# Shaping a nanobody against a Skermanella PAS domain protein

The target, from a Skermanella PAS domain-containing protein: MLLNDLKQITVNSFGIAEEVVDSTVVARSPFQSRLTEQLFRWWEKVSVDGIPQWSAFDITSHPALASNIYIVKALDCGSFQLRLYGERAIQIIGHNATGEVITSTSQGAISEHLHSYFTRVLAAGKCWRCRGPLLYAGREHRQFESIDIPMCRYGPEPDTILGVIDLLK

The starting nanobody: QVQLQESGGGLVQPGGSLRLSCAASGSTSSILDMGWYRQVPGKERELVATISRFGFLFFADSARGRFTISRGNAKNTVYLQMNNLKPEDTAVYYCWSVVYRGGFRNTWGQGTQVTVSS

The site centers on a target helix that includes E112, H115, S116, T119, R120 and A123. The binder's CDR2 covers its beginning, CDR1 its middle, and CDR3 its end and the neighboring strand residues. Both chains are numbered sequentially, without an antibody numbering scheme.

All structures and binding changes here come from computation, and none was measured at the bench. Each trial mutates the current lead, initially the starting nanobody.

## Trial 1: Position 96

The mutation is W to L at position 96, where the CDR3 tryptophan rests against target A123. Predicted affinity falls sharply. No reliable pose emerges, so we can only infer that the large ring supports the interface or the loop.

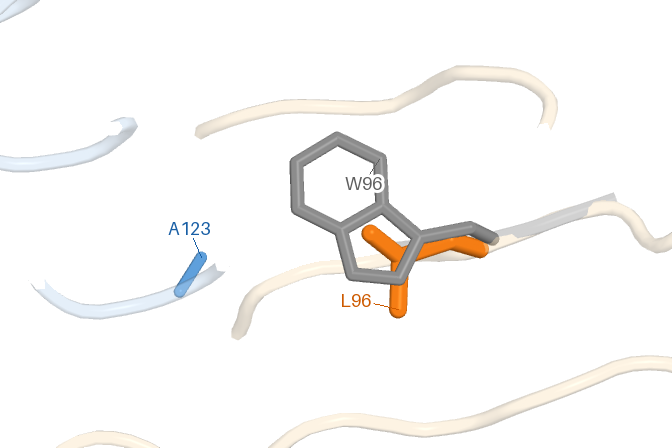
W to L at position 96, overlaid on the earlier pose, with the old side chain gray, the new one orange and target A123 blue. Here and below, any dashes link polar atoms that lie close in one sampled model; only those that persist from model to model count as bonds in the text.

## Trial 2: Positions 33 and 100

D to Y at position 33 accompanies Y to P at position 100. Binder D33 touches target T119, and Y100 lies on target L75, D76 and G78.

The variant is predicted to bind worse. Y33 hydrogen-bonds to target H115 and S116, and P100 meets target C77 and G78, but the pose shifts and binder F54 loses some packing. Either mutation could be responsible.

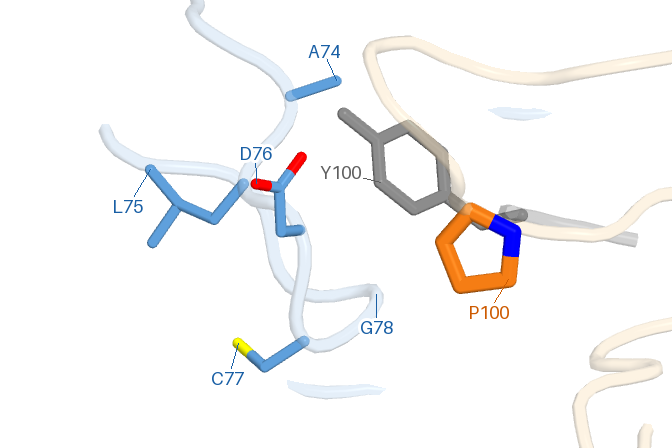
Y to P at position 100, beside target A74 through G78.

## Trial 3: Position 58

F to Q at position 58 replaces a CDR2 ring that contacts target T10, E18, R120 and W128. The calculation strongly disfavors it and finds no dependable pose. This binding arrangement probably relies on the aromatic packing.

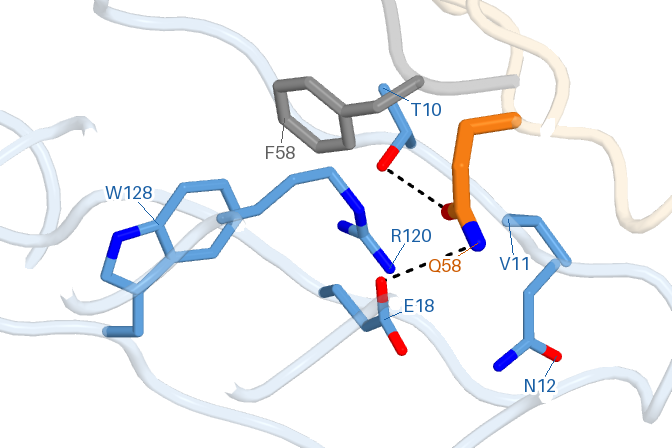
F to Q at position 58, near target T10, E18, R120 and W128.

## Trial 4: Positions 33, 53 and 100

The mutations are D to Y at position 33, R to E at position 53 and Y to L at position 100. D33 touches target T119, R53 grazes target S104 and H115, and Y100 covers target L75, D76 and G78.

Predicted affinity is much lower. Y33 bonds as in trial 2, E53 hydrogen-bonds to target S104, and L100 contacts target D76 through G78. Again the pose moves and binder F54 loses packing, hinting that the shared tyrosine is too bulky.

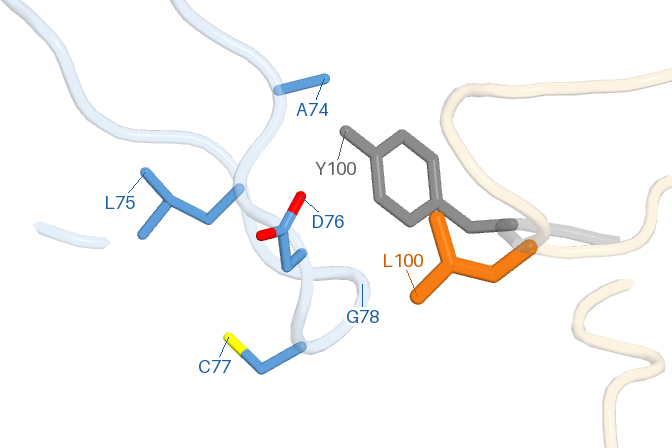
Y to L at position 100, beside target A74 through G78.

## Trial 5: Position 56

F to H at position 56 alters a CDR2 ring lying against target E112 and H113. Predicted affinity rises, and this becomes the current lead. Histidine keeps both contacts and adds a hydrogen bond to E112, a plausible source of the gain. Binder T50 also reaches target R120.

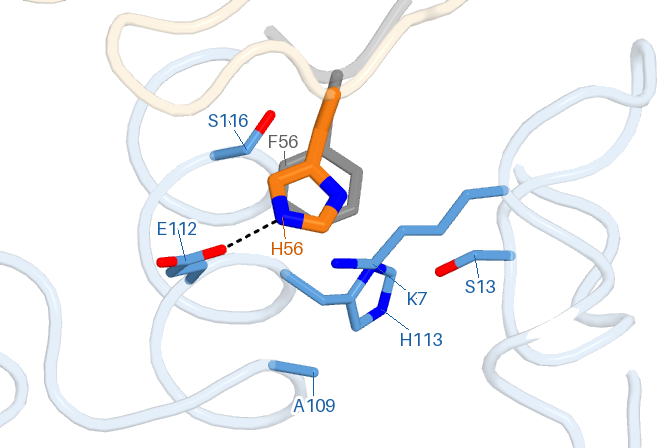
F to H at position 56, near target E112 and H113.

## Trial 6: Positions 33 and 58

D to I at position 33 comes with F to N at position 58. D33 contacts target T119, while F58 sits against target E18, R120 and W128.

The variant is expected to be a far weaker binder, and it cannot be placed reliably. Trial 3 points to the lost ring as a cause, though neither mutation is isolated here.

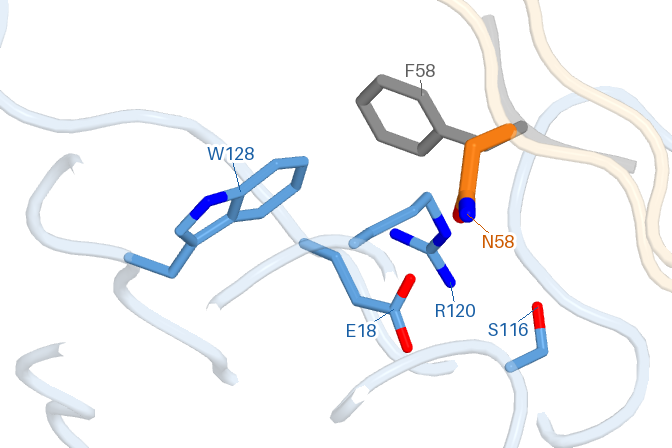
F to N at position 58, overlaid on the earlier pose, near target E18, R120 and W128.

## Trial 7: Positions 54, 56 and 58

CDR2 receives F to G at position 54, H to F at position 56 and F to N at position 58. F54 covers target S104 through S106, E112 and H115. H56 hydrogen-bonds to target E112, and F58 contacts target E18, R120 and W128.

The combination is predicted to bind better and becomes the current lead. In a shifted pose, G54 only skims target E112, F56 nestles among target N12, F14, E112 and H113, and N58 meets target N12. Binder D33 gains a hydrogen bond to target S116 and a salt bridge to R120, while framework contacts with target K126 and W128 disappear. Removing the ring at 54 may permit a pose that no longer needs one at 58.

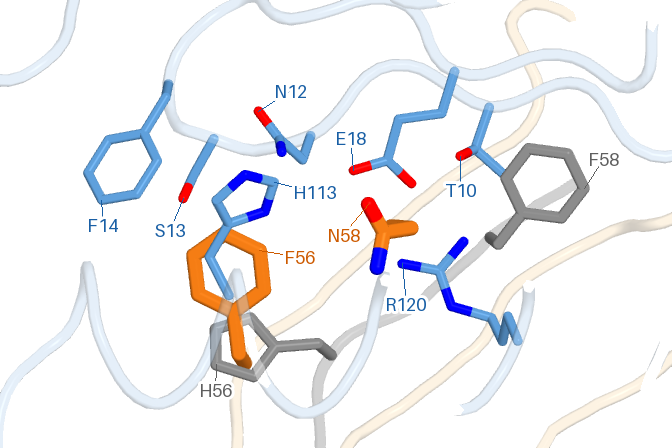
H to F at position 56 and F to N at position 58, near target N12, F14, H113 and R120.

## Trial 8: Position 58

N to D at position 58 puts a charge on the side chain touching target N12. Predicted affinity drops steeply, leaving no trustworthy pose. Since the shapes are nearly identical, charge is the likely cause, perhaps through repulsion from target E18.

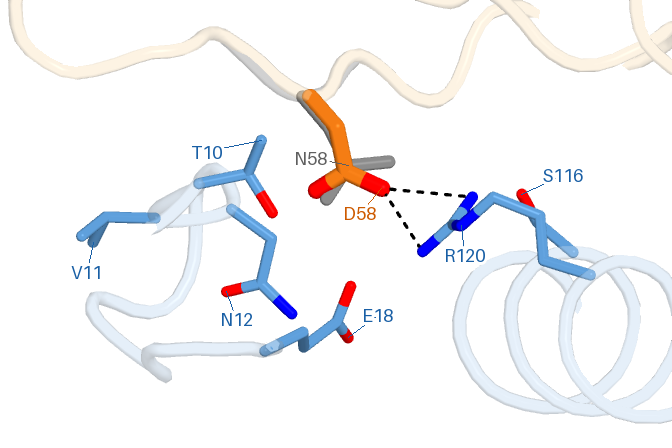
N to D at position 58, near target T10, N12 and E18.

## Trial 9: Position 56

F to E at position 56 replaces the ring among target N12, F14, E112 and H113. This is expected to be a weaker binder. E56 hydrogen-bonds to target S13, but lost packing and a negative charge beside target E112 probably outweigh that bond.

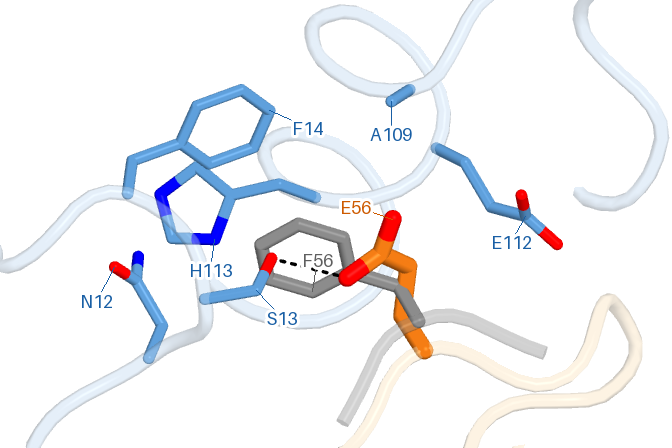
F to E at position 56, near target S13, F14, E112 and H113.

## Trial 10: Positions 57 and 100

L to F at position 57 is paired with Y to N at position 100. L57 brushes target N12 and S13, and Y100 lies along target D76 through G78.

Predicted affinity is lower. F57 remains peripheral, while N100 trades packing for a hydrogen bond to the backbone of target D76. That trade may explain the decline, which comes despite new CDR2 hydrogen bonds to target E112.

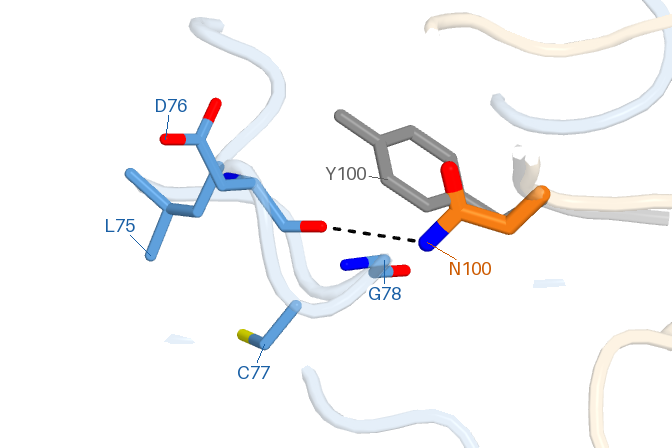
Y to N at position 100, beside target L75 through G78.

## Trial 11: Positions 52, 55 and 59

This trial combines S to P at position 52, G to N at position 55 and F to L at position 59. S52 lightly touches target E112 and S116, G55 grazes E112, and F59 shares a backbone hydrogen bond with target V11.

The variant is predicted to bind much worse. P52 contacts target S116 and the N55 backbone bonds to target E112, but the bond to V11 is gone. Adding proline and removing glycine may also strain CDR2.

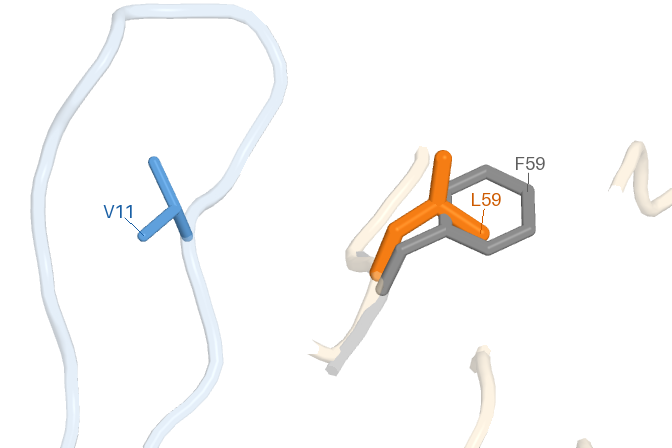
F to L at position 59, beside target V11.

## Trial 12: Positions 33, 58 and 99

The mutations are D to L at position 33, N to F at position 58 and V to T at position 99. D33 bonds to target S116 and R120, N58 touches target N12, and V99 has no consistent partner.

Predicted affinity is essentially unchanged, so the current lead stays. L33 contacts target S116 and T119, T99 remains unengaged, and F58 regains target E18, R120 and W128. The pose shifts, restoring framework contacts with target K126 and W128 but losing those with V11. Gains and losses apparently balance.

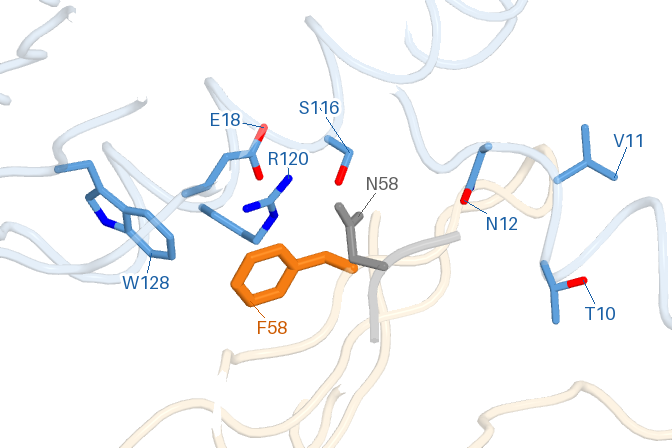
N to F at position 58, near target N12, E18, R120 and W128.

## Trial 13: Position 54

G to Y at position 54 adds a ring where glycine scarcely reaches target E112. The mutation is heavily disfavored by the calculation. Y54 packs against target S104 through S106 and E112, so contacts alone do not explain the result. With asparagine at 58, the loop may need glycine's small size or flexibility.

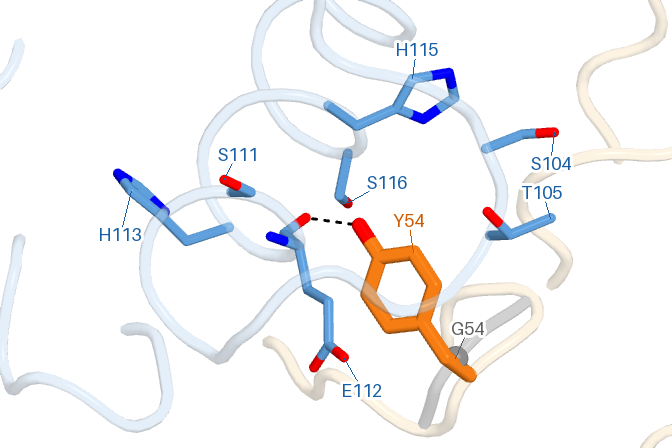
G to Y at position 54, near target S104, T105 and E112.

## Trial 14: Position 104

F to I at position 104 changes the CDR3 residue seated among target A74, G78, F80, T119, L122 and A123. Predicted affinity falls a long way. I104 retains only L122 and A123, and binder D33 loses its salt bridge. The shorter, branched side chain probably cannot fill this largely hydrophobic pocket.

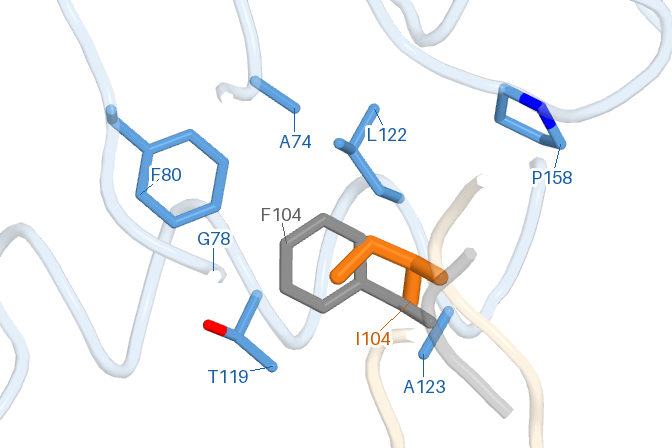
F to I at position 104, near target A74, F80, L122 and A123.

## Trial 15: Positions 33, 58 and 106

D to L at position 33 and N to F at position 58 now join N to K at position 106. D33 bonds to target S116 and R120, N58 meets target N12, and N106 packs against target A123 and hydrogen-bonds to its backbone.

The variant is expected to be a much weaker binder. In a shifted pose, L33 touches target T119 and R120, and F58 recovers its old partners. K106 keeps the hydrogen bond but loses the packing. Comparison with trial 12 implicates lysine, although position 99 also differs.

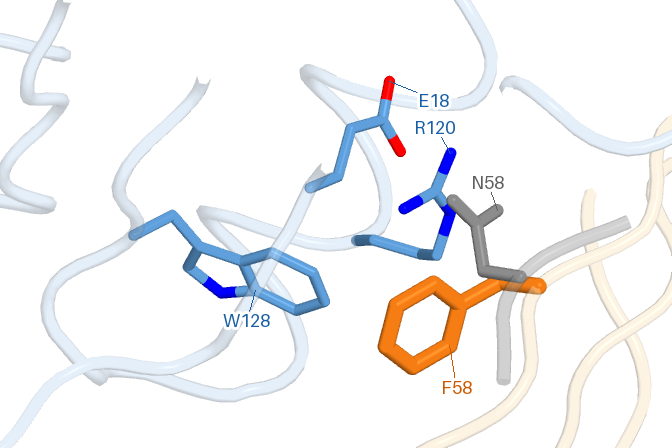
N to F at position 58, with the old binder overlaid on the new pose, near target E18, R120 and W128.

## Trial 16: Positions 33 and 57

D to I at position 33 accompanies L to T at position 57. D33 holds target S116 by a hydrogen bond and R120 by a salt bridge, while L57 skims target N12 and S13.

Predicted affinity is higher, making this the current lead. I33 packs against target S116 and R120, and T57 stays peripheral. In the framework, E44 gains contact with target D5 and K7, and R45 forms a backbone hydrogen bond with D5. The new contacts may more than repay the lost polar bonds, but neither mutation can be credited alone.

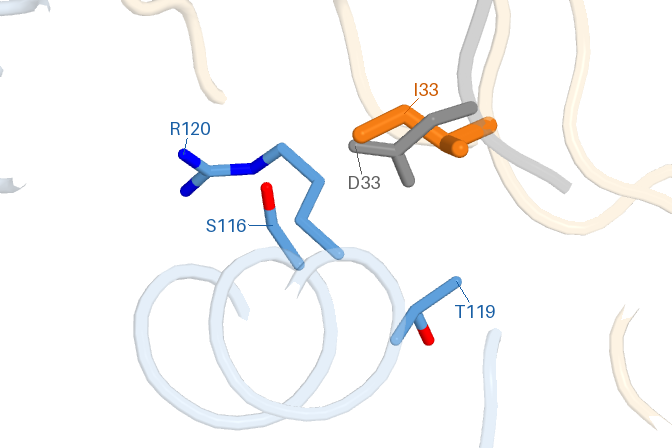
D to I at position 33, near target S116, T119 and R120.

## What this target wants from a binder

The best design, from trial 16: QVQLQESGGGLVQPGGSLRLSCAASGSTSSILIMGWYRQVPGKERELVATISRGGFTNFADSARGRFTISRGNAKNTVYLQMNNLKPEDTAVYYCWSVVYRGGFRNTWGQGTQVTVSS

It is predicted to bind far better than the start, and carries D to I at position 33, F to G at position 54, L to T at position 57 and F to N at position 58.

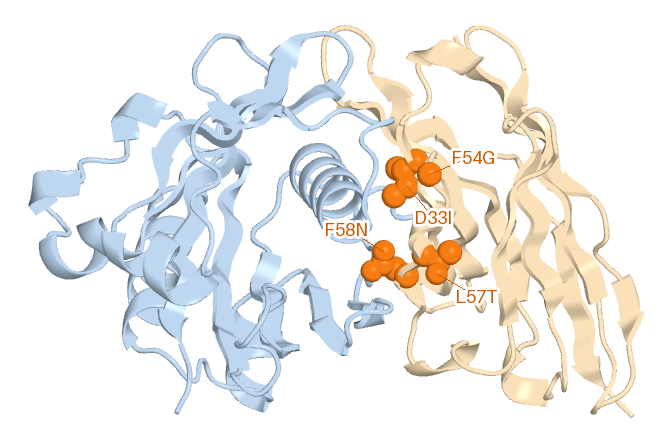
The final complex, with the target pale blue, the binder pale orange and the mutated side chains as orange spheres.

The predictions favor aromatic anchors on the binder: F104 in the pocket by target F80 and L122, W96 against the helix, and probably Y100 along target D76 through G78. Position 56 suits a ring beside target E112, with histidine preferred in the starting pose and phenylalanine serving in the final one. Binder N106 holds the backbone of target A123, while binder R45, L47 and F59 form backbone hydrogen bonds with the target's N-terminal stretch.

Other preferences depend on context. Asparagine at 58 is favored alongside glycine at 54, but not with a ring there. Isoleucine at 33 suits that same setting, where it was tested together with threonine at 57.

The calculations disfavor negative charge at 56 or 58 and smaller aliphatic residues at 96 or 104. Less certainly, they argue against tyrosine at 33 and lysine at 106.